Researcher: A glutamate on one of the target's helices sits against a loop of this nanobody. The target is an HTH merR-type domain-containing protein from Actinomycetes.

Target: MKVKRWSALGVRISELARQAGTTPRALRYYEEQGLLRPARLASGYRHYEPQAVGTVRHIQLLLSAGLNTTAIAEILPCIPDDVTVLAPTCPELLDALAVERNRITTSIDRLAAARAVLDRLIQAGSGARDQP

Starting nanobody: DVQLVESGGGLVQPGGSLRLSCAASGFTFSTYSMGWFRQAPGKEREFIGAIGRYFGTTFYAVSEKGRFTISRDNSKNTLYLQMNSLRPEDTAVYYCAASRGLIRKAEDYDYWGQGTLVTVSS

Predicted complex (target, then binder):
């Protein structure tokens, strides 16, 4: 009960890092890249609103998908606050995301073709080794 | 020095159209996302929409979809707001703003213009 009121007041950088499963160094980097904008307390310390945890988790997920911080800055405004739903609310962004996905698909296809070549070479060599 | 200078404001009849421009200088325009805001007398500043620097995607406040169009011309360092079907409720000072990062809230924007007044009245 009382803890919920305090969490609505926001958190310092080390607590945000703990809640999001990252480091203060990563959070400072996101700030430098314009993805986070903490307030400053009178003491000079960074202060983050409670929803910042969700924002950090979305940044981490998008980075893991291979997107750079410039792209992420444009994508984040279109993502709902629900951490479990990564569905953009801006239909205008979907074409750009499809282009990025197609680049990934092309890389997957190239690697699959390379694997198929190696499989054929391994199969041929295994057959030769078994022959008298 | 960074400057954002809005122009194109003025008096327009209800149902009319107006095109606002925002001339930028003092920074590399193409590396910033750009936004439009407005502030009516006695009210808080309101987000209208933005255009991204990476994908060039336009984002609009739900209430403004369909009437307003944001575009940019990086070769002229200029941001545009086309406003159609204007209503008395659109009367406000209109501001452009620039951001290196997020583009959802006024707090995300690093640089601001001085504003241009749009009055919609018969």
């Amino acid at each position: 009960m009382k803890v919920k009121r305090w969490s609505a007041l926001g958190v310092r950088i080390s607590e945000l890092a703990r809640q999001a499963g990252t480091t203060p160094r990563a959070l400072r980097y996101y700030e430098e890249q314009g993805l986070l904008r903490p307030a400053r307390l009178a003491s000079g310390y960074r202060h983050y609103e409670p929803q910042a945890v969700g924002t950090v988790r979305h940044i981490q997920l998008l980075l893991s998908a291979g997107l750079n911080t410039t792209a992420i800055a444009e994508i984040l405004p279109c993502i709902p606050d629900d951490v479990t739903v990564l569905a953009p609310t801006c239909p205008e962004l979907l074409d750009a995301l499809a282009v990025e996905r197609n680049r990934i698909t092309t890389s997957i296809d190239r690697l699959a073709a390379a694997r198929a070549v190696l499989d054929r070479l391994i199969q041929a060599g295994s057959g030769a080794r078994d022959q008298p | 020095d960074v400057q954002l200078v809005e122009s194109g404001g003025g008096l327009v009849q209800p149902g009319g159209s107006l095109r606002l421009s925002c001339a930028a200088s003092g920074f590399t325009f193409s590396t910033y996302s750009m936004g439009w805001f407005r502030q009516a007398p006695g009210k808080e500043r309101e987000f209208i929409g933005a255009i991204g620097r990476y994908f060039g995607t336009t984002f609009y406040a739900v209430s403004e979809k369909g009437r307003f169009t944001i575009s940019r011309d990086n070769s002229k360092n200029t941001l545009y707001l086309q406003m159609n079907s204007l209503r008395p409720e659109d009367t406000a000072v209109y501001y452009c703003a620039a951001s290196r990062g997020l583009i959802r809230k006024a707090e995300d924007y690093d640089y601001w213009g001085q504003g241009t007044l749009v009055t919609v009245s018969s």

How do they meet?

Modeller: That glutamate, Glu74, hydrogen-bonds to the backbone of the binder's CDR2 loop, while CDR3 reaches target Gly34, Arg37 and Pro77. Numbering is sequential along each chain, not an antibody scheme. All structures and binding outcomes here are computed predictions, not measurements.

Researcher: Take Phe55 to Tyr and Thr57 to Arg. Phe55 lies against target Ala71, Glu74, Ile75, Leu93, Ala96 and Glu100; Thr57 touches Glu74, Glu92 and Leu93.

Modeller: Predicted affinity increases greatly, making this the running best, with both changes carried forward. Tyr55 keeps the ring's contacts and adds a hydrogen bond to target Glu100. Arg57 bonds to the backbone of target Glu92 and forms a salt bridge with Asp95. Both plausibly suit this acidic patch, though their contributions cannot be separated.

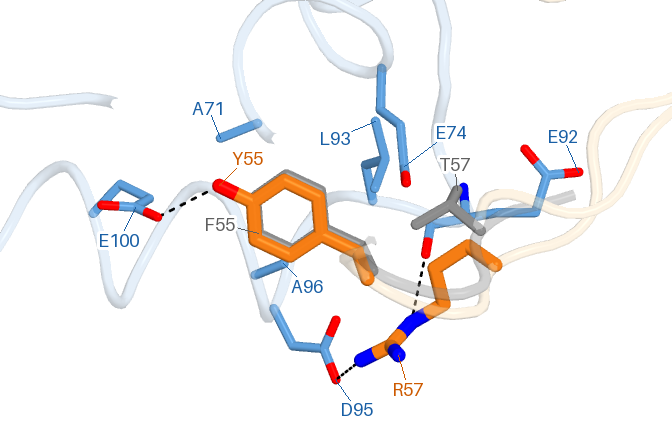
Phe55 to Tyr and Thr57 to Arg, old side chains gray and new orange, with target residues including Glu74, Asp95 and Glu100 in blue. In every panel, a dashed line is a polar contact in that particular model; the discussion ignores those that don't recur across predictions.

Researcher: What about Tyr55 to Leu, replacing that ring, with Glu107 to Tyr? Glu107's backbone bonds to target Arg37.

Modeller: The pair is predicted to impair binding severely, and no reliable pose emerges. Leucine may fill the ring's space poorly, but either change could be responsible.

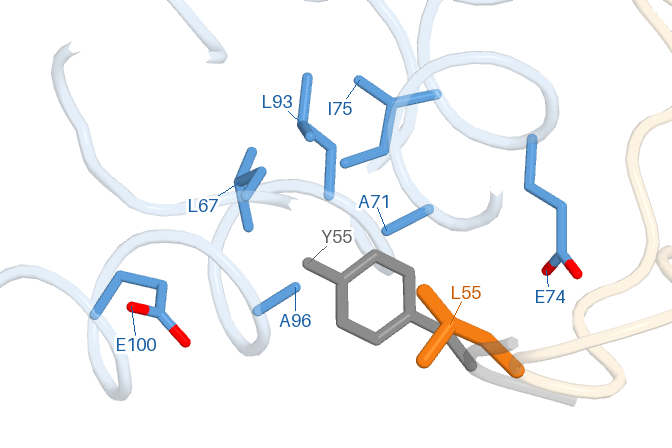
Tyr55 to Leu, near target Ile75, Leu93 and Glu100.

Researcher: And Tyr55 to Ile with Leu102 to Phe? Leu102 nestles against target Leu35, Ala73, Leu76 and Pro77, and bonds backbone to backbone with Gly34.

Modeller: Predicted affinity decreases sharply, leaving no trustworthy contacts to read. Isoleucine cannot supply Tyr55's hydroxyl, and phenylalanine may crowd Leu102's niche.

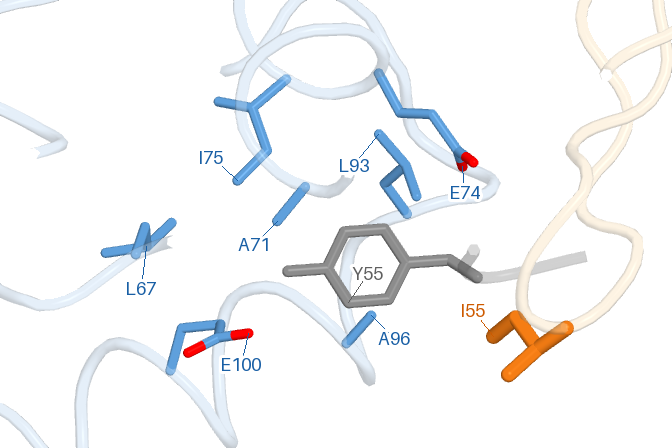
Tyr55 to Ile, overlaid on the earlier pose beside target Ile75 and Glu100.

Researcher: Suppose Tyr55 goes back to Phe, alongside Glu107 to Tyr beside target Arg37.

Modeller: Predicted affinity decreases. Phe55 keeps its packing but loses the bond to target Glu100, the likely cost; Tyr107 keeps the backbone bond and leans on Arg37. The leucine variant also had Tyr107 and fares worse, suggesting that position 55 prefers a ring.

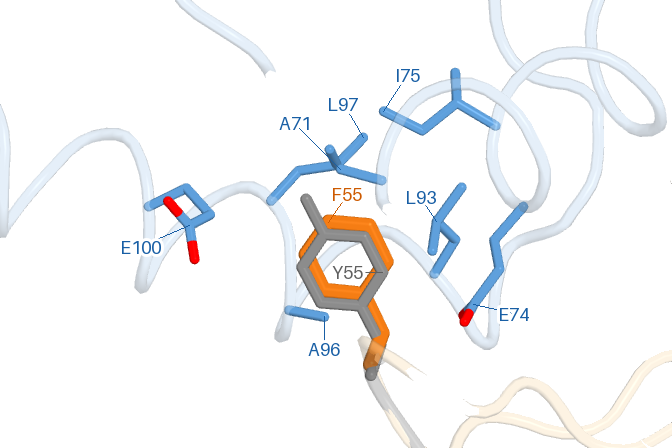
Tyr55 to Phe, among target Ala71, Leu93 and Glu100.

Researcher: How about Arg53 to Leu and Phe59 to Gly? Arg53 hydrogen-bonds to target Thr70 and, through its backbone, Glu74; Phe59 rests on target Cys90 and Leu93.

Modeller: Predicted affinity is essentially unchanged, so the running best stands. Leu53 loses the Thr70 bond but still touches it and holds Glu74. Gly59 only grazes target Pro88 and Thr89, while binder Phe47 gains contact with Pro88. Both old side chains seem dispensable, unless the effects offset.

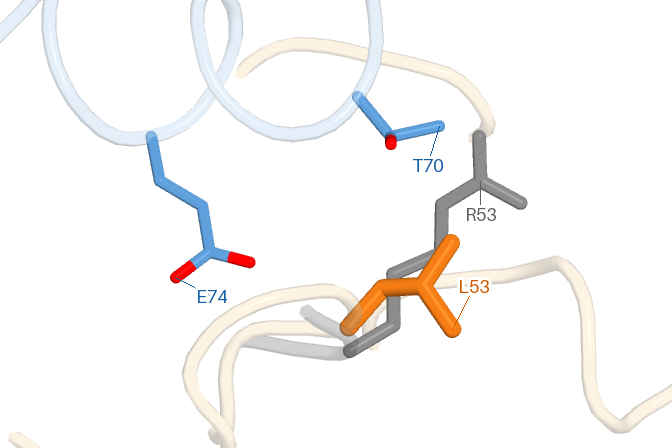
Arg53 to Leu, beside target Thr70 and Glu74.

Researcher: Consider Tyr55 to Arg, facing target Glu100, with Arg104 to Lys. Arg104 touches target Pro77.

Modeller: A large decrease in predicted affinity follows, with no dependable pose. Arginine could in principle pair with Glu100, but may suit the surrounding nonpolar residues poorly. The lysine's part is unknown.

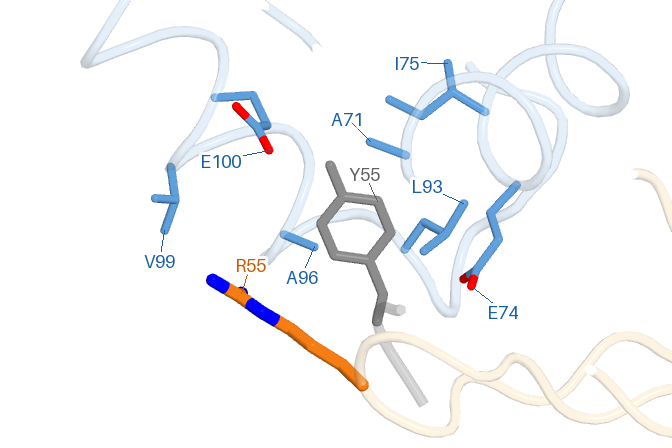
Tyr55 to Arg, overlaid on the earlier pose near target Ile75, Leu93 and Glu100.

Researcher: What of Gly52 to Tyr and Arg104 to Val? Gly52 just brushes target Glu74, and Arg104 lies on Pro77.

Modeller: They are predicted to impair binding greatly, and the binder's placement is uncertain. A ring at 52 might crowd the loop around Glu74, while valine lacks arginine's reach.

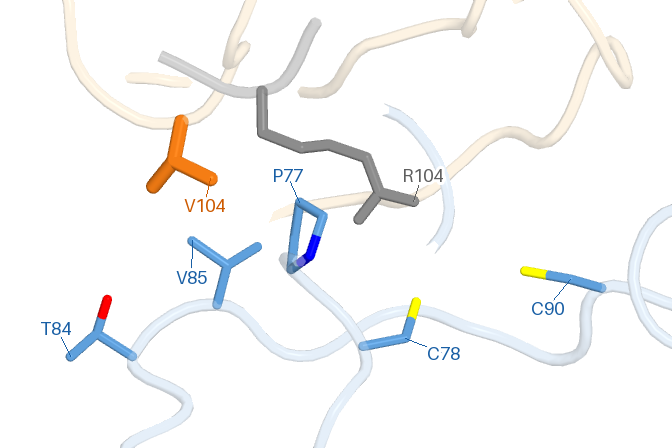
Arg104 to Val, with target Pro77, Cys78 and Cys90.

Researcher: And Tyr55 to Leu with Leu102 to His, at the contacts with target Ile75 and Leu76 respectively?

Modeller: Predicted affinity decreases steeply. No pose is convincing, but beyond the lost tyrosine, polar histidine may sit badly in a hydrophobic niche.

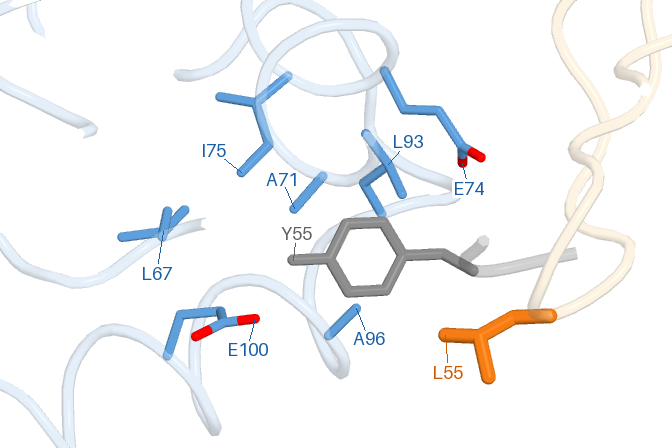
Tyr55 to Leu, overlaid on the earlier pose among target Ala71, Ile75 and Leu93.

Researcher: What if Gly52 to Tyr, next to target Glu74, accompanies Leu102 to His, next to target Leu35?

Modeller: This is predicted to impair binding heavily, with no settled arrangement. Tyr55 is intact, so at least one of these changes appears harmful in its own right.

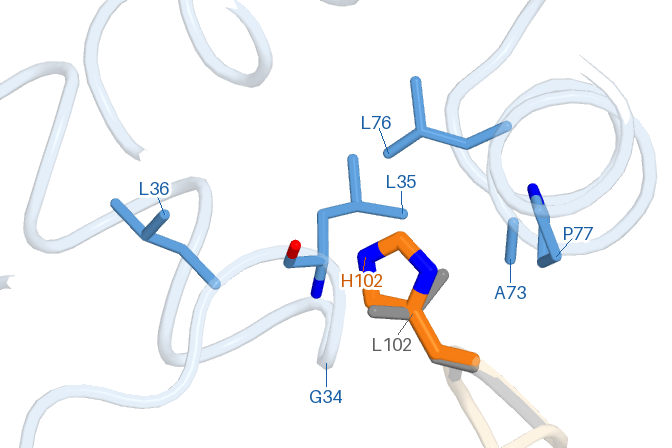
Leu102 to His, overlaid on the earlier pose by target Gly34, Leu35 and Leu76.

Researcher: Take Tyr55 to Phe with Asp108 to Asn. Tyr55's hydroxyl bonds to target Glu100, and Asp108's backbone to target Arg37.

Modeller: Predicted affinity decreases greatly, and the contacts cannot be trusted. The drop exceeds that of Phe55 with Tyr107, hinting that Asp108's charge helps near Arg37 or supports its own loop.

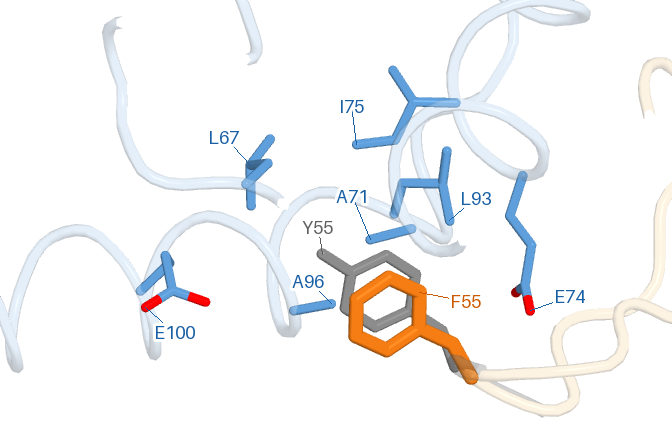
Tyr55 to Phe, near target Glu74, Ala96 and Glu100.

Researcher: How do Leu102 to Tyr and Arg104 to Leu fare? Both old residues touch target Pro77.

Modeller: The variant is predicted to impair binding severely and has no credible pose. Tyrosine may be too bulky at 102, as the other rings there may be, though losing Arg104 could also matter.

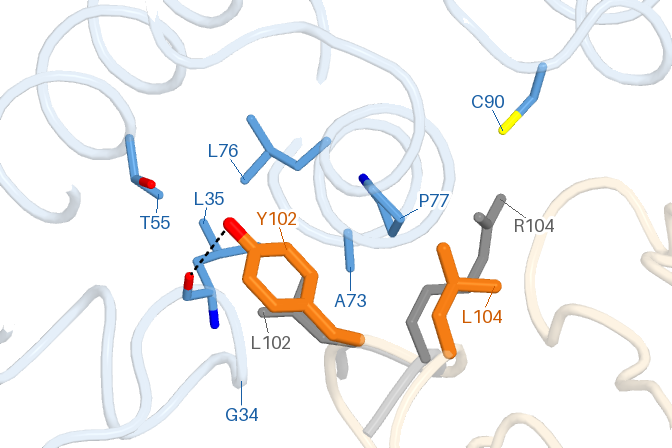
Leu102 to Tyr and Arg104 to Leu, with target Leu35, Leu76 and Pro77.

Researcher: What about Arg53 to Lys and Tyr54 to Phe? Both old residues touch target Thr70 and bond to Glu74 through their backbones; Tyr54 also touches Ala71.

Modeller: Predicted affinity decreases sharply. The contacts persist except for position 53's hydrogen bond to Thr70, which the Leu53 variant loses without evident cost, so they do not explain the result.

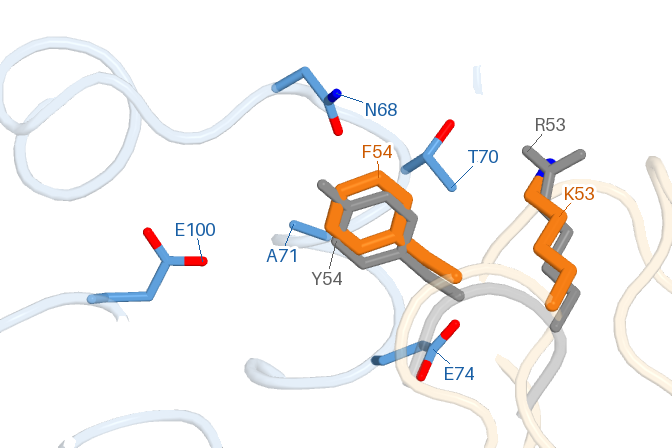
Arg53 to Lys and Tyr54 to Phe, beside target Thr70, Ala71 and Glu74.

Researcher: And Arg53 to Ala, at that Thr70 contact, with Ile103 to Phe? Ile103 has no consistent target partner.

Modeller: These are predicted to improve binding, and both enter the new running best. Ala53 keeps only the backbone bond to target Glu74, and Phe103 settles against that glutamate. Binder Tyr54 now touches target Asn68, and binder Arg100 touches target Gln33, though Arg57 loses its bond to target Glu92. The ring may help enclose Glu74, or alanine may let the loops shift; neither is tested alone.

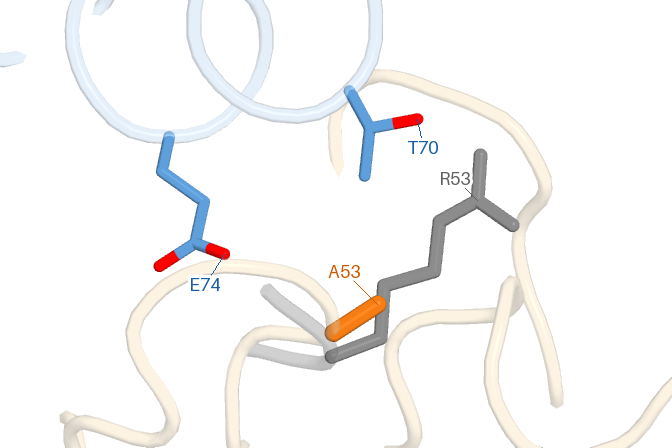
Arg53 to Ala, with target Thr70 and Glu74.

Researcher: On this background, what do Tyr55 to Phe and Asp108 to Asn do, at the bonds to target Glu100 and Arg37?

Modeller: Predicted affinity decreases. Phe55 loses target Leu93 and Glu100, Asn108 has no lasting contact, and binder Phe59 leaves target Glu92 and Leu93. Binder Tyr54 picks up a bond to Glu100 and binder Glu107 leans on Arg37, apparently without making up the loss.

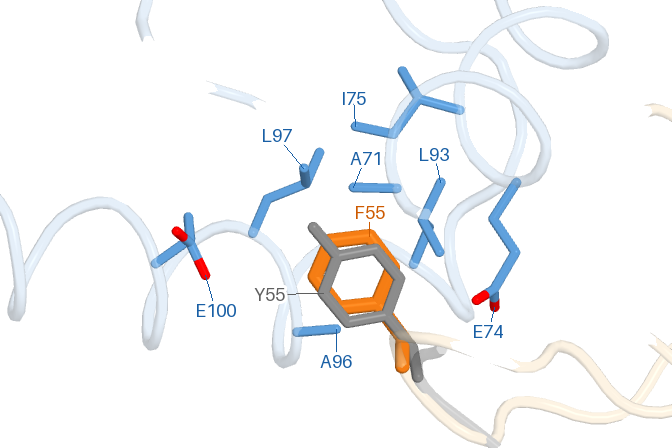
Tyr55 to Phe, beside target Ile75, Leu93 and Glu100.

Researcher: And Tyr55 to Asn with Arg104 to Ser, replacing the ring by target Leu93 and the long side chain on target Pro77?

Modeller: They are predicted to impair binding greatly, with no reliable pose. Short polar side chains probably cannot replace that packing.

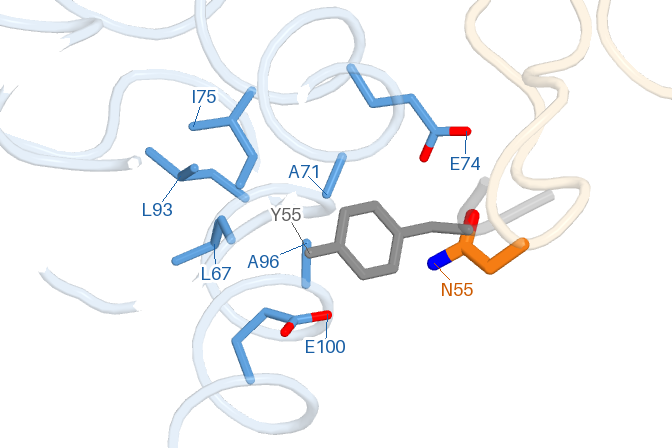
Tyr55 to Asn, among target Ile75, Leu93 and Glu100.

Researcher: Which design is best overall?

Modeller: The one with Arg53 to Ala, Phe55 to Tyr, Thr57 to Arg and Ile103 to Phe. Its predicted affinity is far above the start's, and its interface is modelled with moderate confidence.

Its sequence: DVQLVESGGGLVQPGGSLRLSCAASGFTFSTYSMGWFRQAPGKEREFIGAIGAYYGRTFYAVSEKGRFTISRDNSKNTLYLQMNSLRPEDTAVYYCAASRGLFRKAEDYDYWGQGTLVTVSS

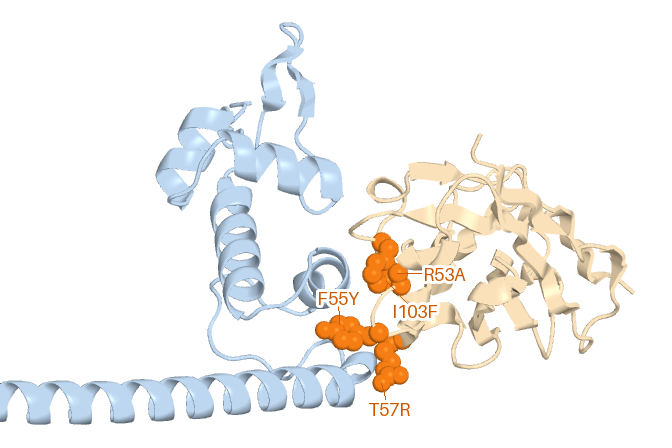
The final complex, target pale blue and binder pale orange, with side chains that differ from the start as orange spheres.

Researcher: What does this target want from a binder?

Modeller: The predictions favor a CDR2 backbone that bonds to target Glu74 from positions 53 to 55. They favor tyrosine at 55, its ring on target Ile75 and Leu93 and its hydroxyl on Glu100, together with arginine at 57 facing target Asp95. Position 53 can be small, at least alongside Phe103. In CDR3, they favor Leu102 in the hydrophobic niche, Arg104 on target Pro77 and Asp108 near target Arg37.

They disfavor replacing Tyr55, putting rings at 52 or 102, shortening Arg104, and combining Lys53 with Phe54. Because every variant pairs two changes, these warnings are firmer for the combinations than for any single residue.